A tryptophan sits on a beta strand of the plasmid pRiA4b ORF-3 family protein from an unclassified Limnobacter, offering its broad ring to a binder. The site around it includes a second tryptophan, several other nonpolar side chains and some positive charges. Our candidate partner is a 64-residue minibinder. Every structure and ranking here is a computer prediction, with nothing measured at the bench.

Target sequence: MLKPPASKTSVYHLRIEMLGIEPLVWRRIWVPGNTKLPKLHRILQTVMGWENYHLHQFHVGPWLYGVPDPDGFYDPENFKNEKSVTLETIAPDRGDTFVYEYDFGDGWEHKIKVEKIVPIDEQNFWPMCVAGERSAPPEDVGGVGGYMDFLEAMHNPAHPEHNQVWAWNSGPFDPNGFDLNTINKQLMKLK

Starting binder: MEYTIFRMYDEDDDITYFAVQFKETGDTYFFYMDKNGELYPLDPESPNEEMHEKISEIIYKYLS

Modelled complex:
């Protein structure tokens, strides 16, 4: 079975925006077009600072892509296994969009847009984060509402729950934080 | 090597992108080159002036 031409690949420039969060938390990444969805999930976890503790899925037009339920009991009719599906299969054209959902309880949705598809002749290209703003909400903070409550308590020392959220978070939280170099060092390890 | 460099050309917008990653620190810097051959960082607040000049020299040498 022939593989795609590996010596000439396309690099996708993806814009990622968290839905429902103000001010906007966003990233811009460069990833190979032949990136399979399980790896794209890991890249997205890394750029958001998450630990892959929860389920995820991709919403692509009428279809859902994710990890199948082992018994198939709860997979909807429009569900597809993500395992061998590539980014360029689900979003072949500049301007295409899809949604990445992480943690079905907290409900974190991300709009992902293909800003550019650019050929590259290097074979050793790895995923990179090239820009972004602000911190993603902490794991298990309780969705958008829980995050807003967390921020209010965290940033007012007189708040009745201030010490509780400080202890829960193991210290301060900067909602405006964004550490590009740390993200890229972590992405390099995903190879 | 002290660094790895990647180049990609977007023919639709006529922009060349560069990524330069330094081996020792793992720090990565992103630049683009306009049609006139002028280099600009993708993040205007990074790198600092000294590093900007160093990376520009790396990119121009790579192109020569």
């Amino acid at each position: 079975m022939l593989k795609p031409p590996a010596s000439k690949t396309s690099v996708y420039h993806l814009r990622i925006e968290m839905l429902g969060i103000e001010p906007l938390v966003w990233r811009r990444i460069w990833v190979p077009g032949n990136t399979k969805l399980p790896k794209l999930h890991r890249i997205l976890q890394t750029v958001m600072g998450w630990e892959n503790y929860h389920l995820h899925q991709f919403h692509v037009g009428p279809w859902l892509y994710g990890v199948p339920d082992p018994d198939g009991f709860y997979d909807p009719e429009n569900f597809k296994n993500e395992k061998s599906v590539t980014l360029e299969t689900i979003a072949p054209d500049r301007g295409d969009t899809f949604v990445y959902e992480y943690d079905f309880g907290d409900g974190w949705e991300h709009k992902i847009k293909v800003e550019k598809i650019v050929p590259i002749d290097e074979q050793n290209f790895w995923p990179m984060c090239v820009a972004g703003e602000r911190s993603a909400p902490p794991e298990d903070v309780g969705g958008v509402g829980g995050y807003m409550d967390f921020l209010e308590a965290m940033h007012n020392p007189a708040h009745p729950e201030h010490n509780q959220v400080w202890a829960w978070n193991s210290g301060p939280f900067d909602p405006n934080g964004f550490d590009l170099n740390t993200i890229n060092k972590q992405l390099m390890k995903l190879k | 090597m002290e660094y790895t460099i990647f180049r990609m050309y977007d023919e639709d917008d006529d922009i060349t992108y560069f990524a330069v990653q330094f081996k020792e620190t793992g720090d990565t810097y992103f630049f683009y080159m306009d049609k006139n051959g002028e280099l600009y960082p993708l993040d205007p607040e990074s790198p600092n002036e000294e590093m900007h000049e160093k990376i520009s020299e790396i990119i121009y040498k790579y192109l020569s």

The binder presents three strands. Its F6, M8 and F30 cover largely nonpolar ground, including the target's two tryptophans, W30 and W126, while its aspartates pair with target R94, K116 and K185. Each trial makes swaps in the current lead, initially this starting design, and is compared with it.

What happens with A19E, in the binder's second strand, and L42V, in a loop?

Result: The variant ranks far lower, with no reliable placement on the target. Binder A19 rests against target M128, and L42 against target W30. Glutamate probably forces bulk and charge into a snug nonpolar spot, though the shorter valine may also contribute.

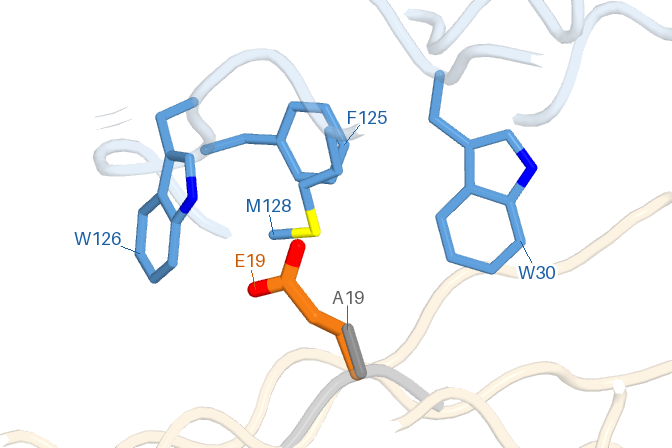
A19E laid onto the earlier pose, with the old side chain gray, the new one orange, and target W30, F125, W126 and M128 blue. In every panel, a dashed line is a polar contact in that particular model; the discussion ignores those that don't recur across predictions.

How about T25D in a loop, with F30V in the third strand?

Result: This pair also ranks far lower. Binder F30 reaches target W30, M128, C129, V130 and L180, whereas valine keeps only W30, apparently too small to span the patch. Position 25 also loses its backbone hydrogen bond to target K185, so the blame may be shared.

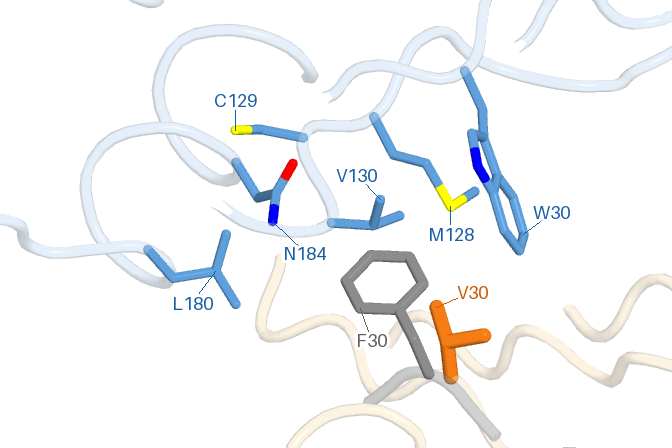
F30V beside target W30, M128, C129, V130 and L180.

Where do Y17F in the second strand and G26W in the third take us?

Result: The design ranks higher and becomes the current lead. Without the hydroxyl, binder F17 still meets target H13, W30 and K116. Glycine hardly reaches target K185, but tryptophan lies against both K185 and M188, while binder T4 slips off target W126. The added nonpolar contact plausibly helps, although neither swap is tested alone.

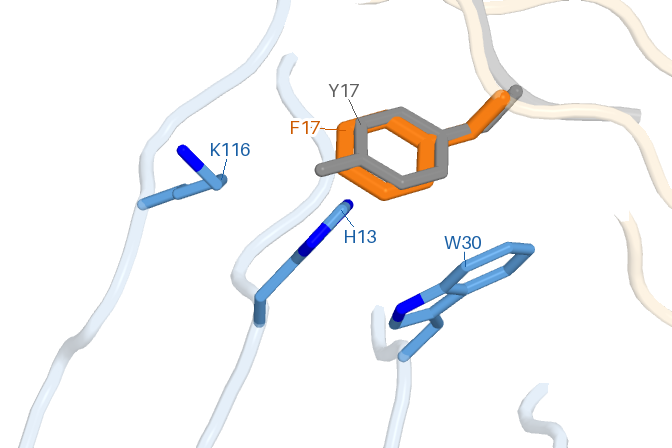
Y17F with target H13, W30 and K116.

What if we combine M8V in the first strand with F30I?

Result: It ranks far lower, and its bound position is uncertain. In the lead, binder M8 touches target V11, W30, V118 and I120, and F30 covers the patch around target M128 and V130. Both replacements are hydrophobic, but their shorter, branched shapes probably fill these spaces poorly.

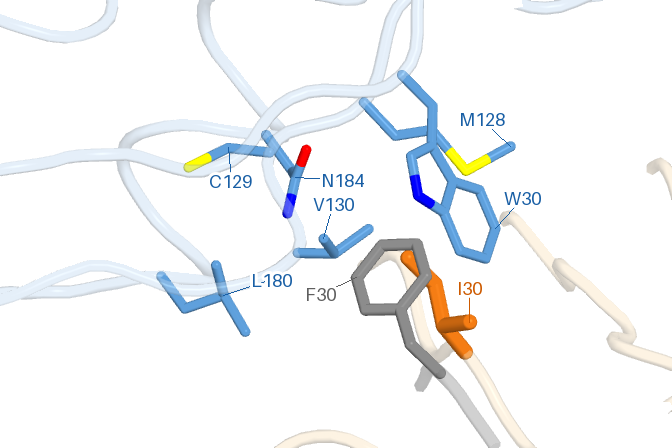
F30I near target W30, M128, V130, L180 and N184.

How do D10Q in the first strand and Q21I in the second fare?

Result: The ranking is about level, so the lead stays. Binder Q10 gives up the salt bridge to target K116 but still touches V118. Binder I21 keeps target W126 and trades M188 for M128, and binder F6 picks up target N124. Either that bridge is dispensable or the new contacts offset its loss.

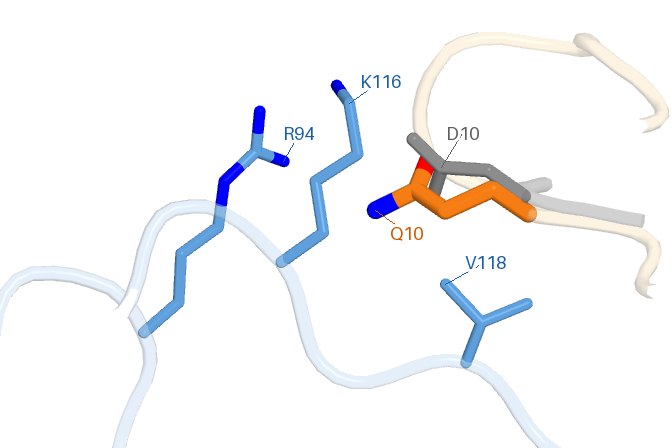
D10Q alongside target R94, K116 and V118.

What do you expect from D27G in the third strand, together with L42M?

Result: Together they rank lower. Glycine removes the salt bridge to target K185, and binder T25 loses its backbone hydrogen bond to the same lysine. Methionine keeps target W30 but lets go of V130, which leucine touches in the lead. Any of these losses could matter, and glycine may also loosen the strand.

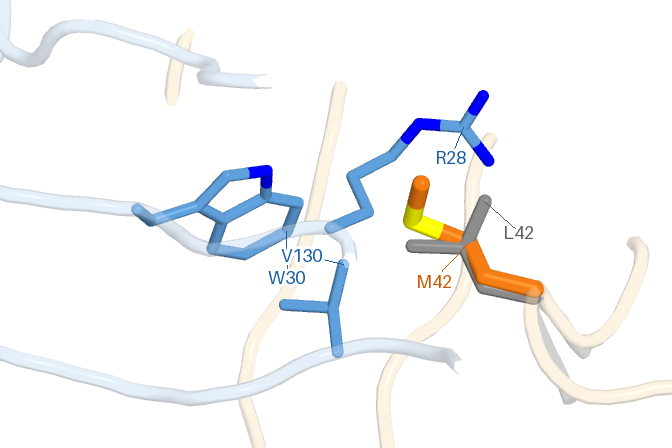
L42M with target R28, W30 and V130.

What about two neighboring loop swaps, D12K and D13N?

Result: The variant ranks lower than the lead. Both aspartates pair with target R94, and D13 also with target K116. Now lysine puts a positive charge beside R94, and asparagine only grazes both partners. Other contacts shift too, with binder R7 gaining a bridge to target D121 and binder D27 losing its own, but spoiled charge pairing in the loop seems the likeliest cause.

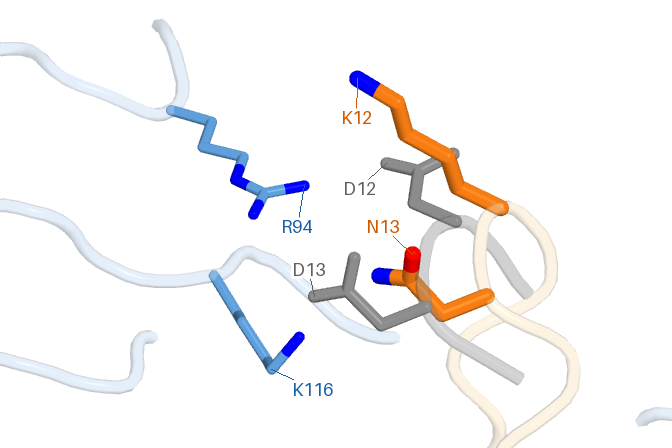
D12K and D13N beside target R94 and K116.

How does the first strand take F6D and D10N?

Result: The design ranks far lower, and no dependable complex emerges. Binder F6 nestles among target I120, E122, F125, W126 and M128. Aspartate would strip out that packing and bring a negative charge near E122. Asparagine cannot form the salt bridge to target K116, but D10Q loses it without an overall penalty, making F6D the stronger suspect.

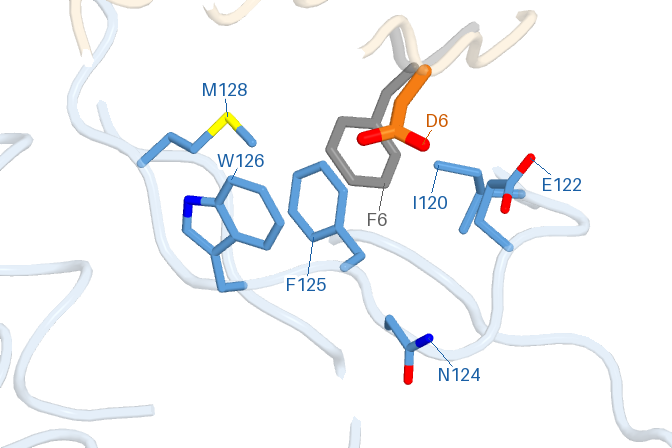
F6D laid onto the earlier pose, among target I120, E122, F125, W126 and M128.

What comes of T4L in the first strand, paired with Q21T?

Result: The rank hardly moves, and neither swap is kept. Leucine makes contact with target W126, which binder T4 only brushes. At position 21, threonine retains W126 but loses target M188. The gain and loss may cancel, or both may be minor.

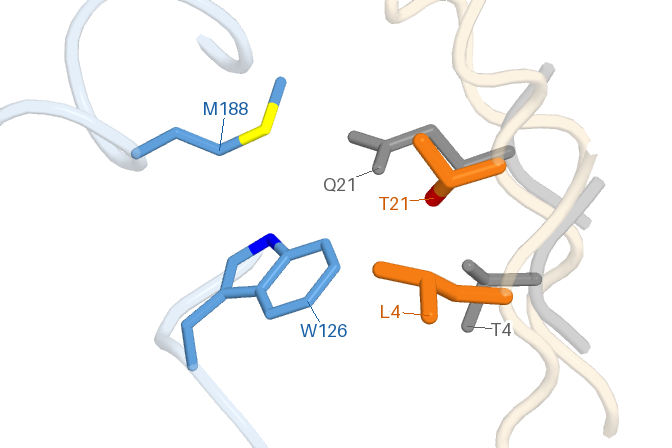
T4L and Q21T near target W126 and M188.

What if the swaps are M8F and F30Y?

Result: This combination ranks far lower, leaving no trustworthy arrangement to inspect. A rigid ring may not fit where flexible M8 lies among target V11, W30, V118 and I120. Tyrosine, meanwhile, brings a hydroxyl to the mostly nonpolar patch around target M128 and V130. Either could be responsible.

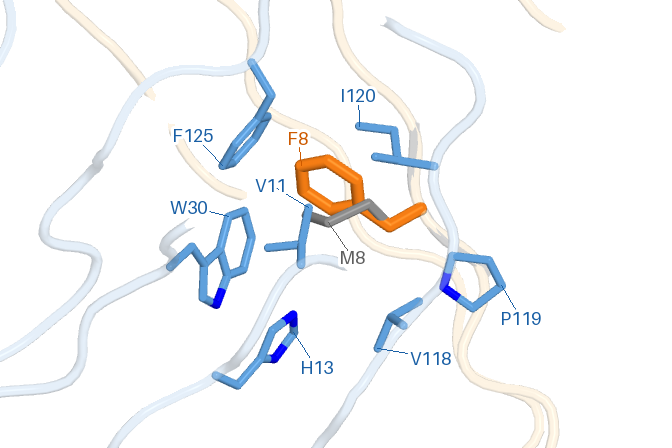
M8F laid onto the earlier pose, with target V11, W30, V118 and I120.

Where would you place D10I with W26E?

Result: It ranks far lower, without a convincing docked structure. Isoleucine cannot bridge to target K116, and glutamate lacks the broad face that binder W26 lays on target K185 and M188. Although glutamate might pair with lysine, the outcome suggests that an opposite charge is not enough here.

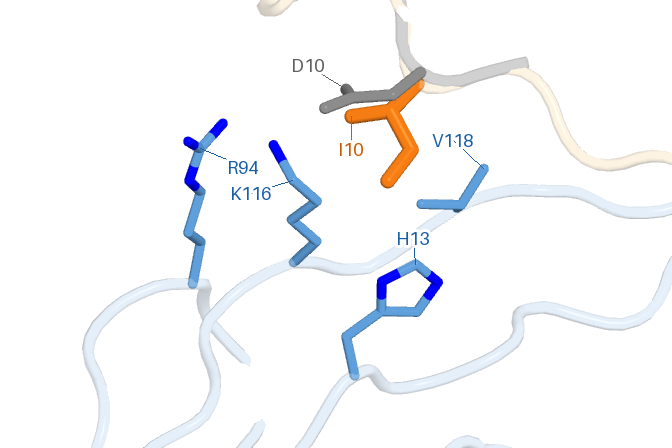
D10I laid onto the earlier pose, near target H13, R94, K116 and V118.

How do R7K in the first strand and T28S in the third compare with the lead?

Result: They rank about the same and are set aside. Either side chain at binder position 7 merely skims target I120, and position 28 stays in marginal contact around target N181. These similar replacements probably have little to disturb.

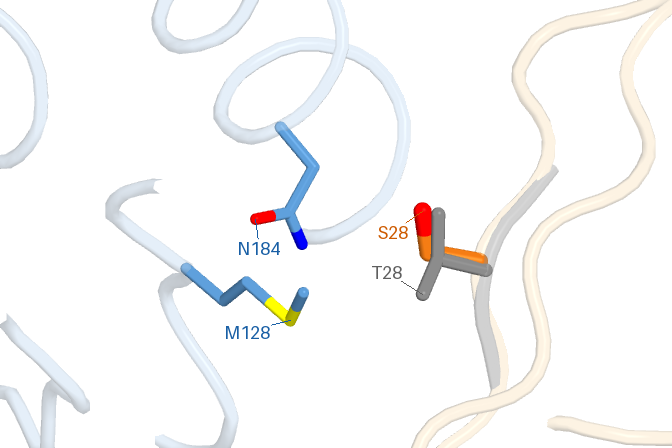
T28S beside target M128 and N184.

What follows from F17I and T25E?

Result: The design ranks far lower and cannot be placed with confidence. Isoleucine removes the flat ring that meets target H13, W30 and K116, a plausible loss since tyrosine and phenylalanine both make those contacts. Yet T25E may disturb the backbone hydrogen bond to target K185, and both trials with an acid at position 25 fare badly.

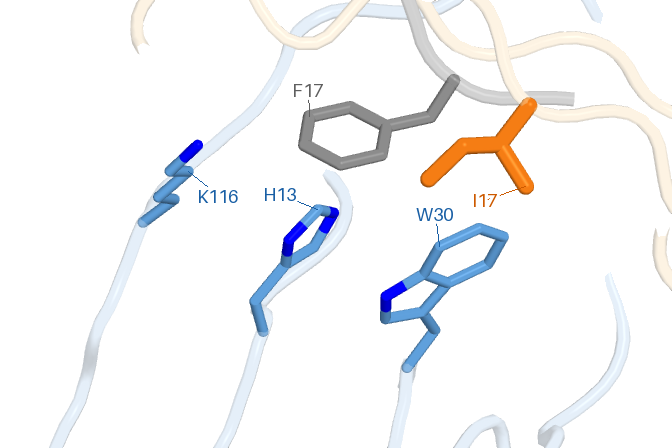
F17I with target H13, W30 and K116.

What do D12Y in the loop and Q21F in the second strand do?

Result: The pair ranks higher and is carried forward. Tyrosine replaces the salt bridge to target R94 with packing, as aromatic rings often do against arginine. Phenylalanine meets target W126 and M188 just as glutamine does, but may suit their nonpolar surfaces better. Binder T4, F6 and W26 gain target W126, N124 and K189 respectively, while binder F30 loses target L180. We cannot divide the credit between the swaps.

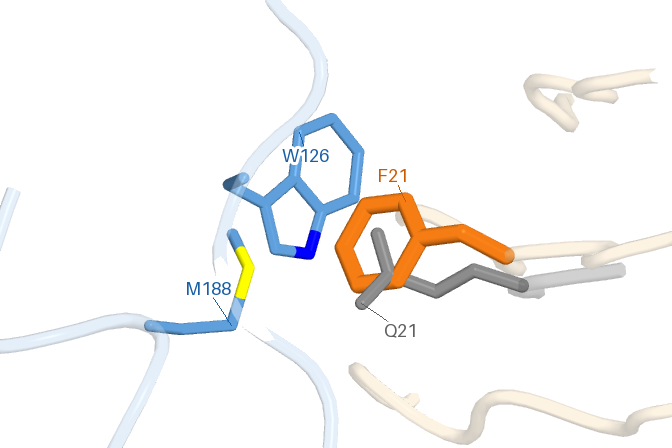
Q21F beside target W126 and M188.

How does this lead respond to T4K and W26K?

Result: With both lysines it ranks lower. Binder K4 exchanges packing on target W126 for a salt bridge to E122. Binder K26 touches only target K185, losing M188 and K189. Reduced coverage and a positive charge near target lysines probably outweigh the new bridge and fresh contacts with target L180.

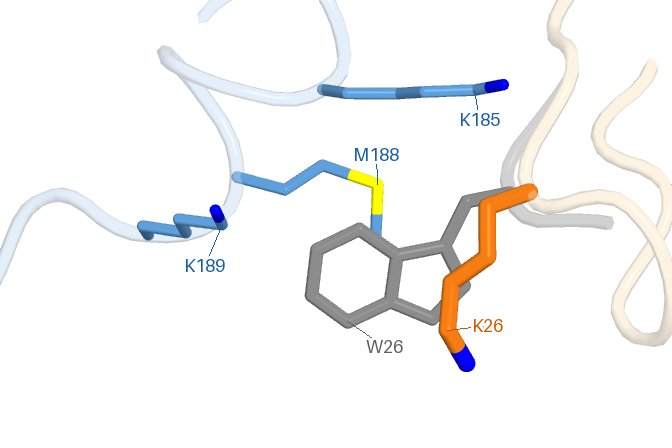
W26K with target K185, M188 and K189.

The best design overall carries D12Y, Y17F, Q21F and G26W. It ranks far higher than the start, and its interface is confidently predicted.

Final binder: MEYTIFRMYDEYDDITFFAVFFKETWDTYFFYMDKNGELYPLDPESPNEEMHEKISEIIYKYLS

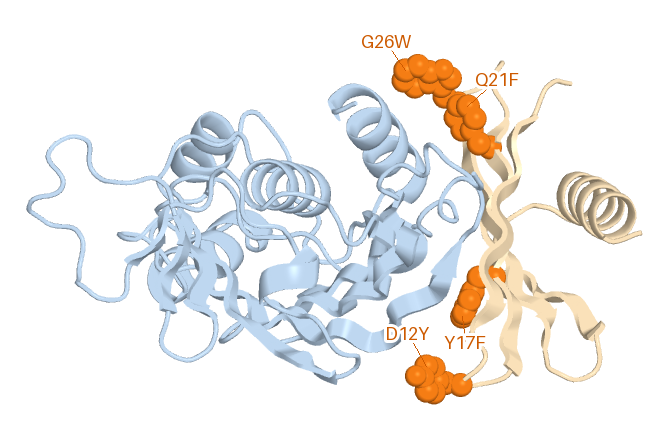
The whole final complex, with the target pale blue, the binder pale orange, and side chains that differ from the start as orange spheres.

So what does this target want? Bearing in mind that every swap comes with a partner, the predictions favor a closely fitted nonpolar center: binder F6 against target F125 and W126, flexible M8 beside target V118 and I120, F17 and F30 on target W30, and a small A19 at target M128. Around it, they favor aromatic rings at binder positions 12, 21 and 26, meeting target R94, W126 and the helix bearing M188. They also favor keeping binder D13 opposite target R94 and K116, and binder D27 opposite target K185.

Binder positions 4, 7 and 28 appear more forgiving, as does glutamine at 10. The predictions disfavor designs with acids at 6, 19, 25 or 26, lysine at 12 or 26 facing the target's positive charges, or reshaped side chains at 8 and 30 and a missing ring at 17, even when the replacements are hydrophobic.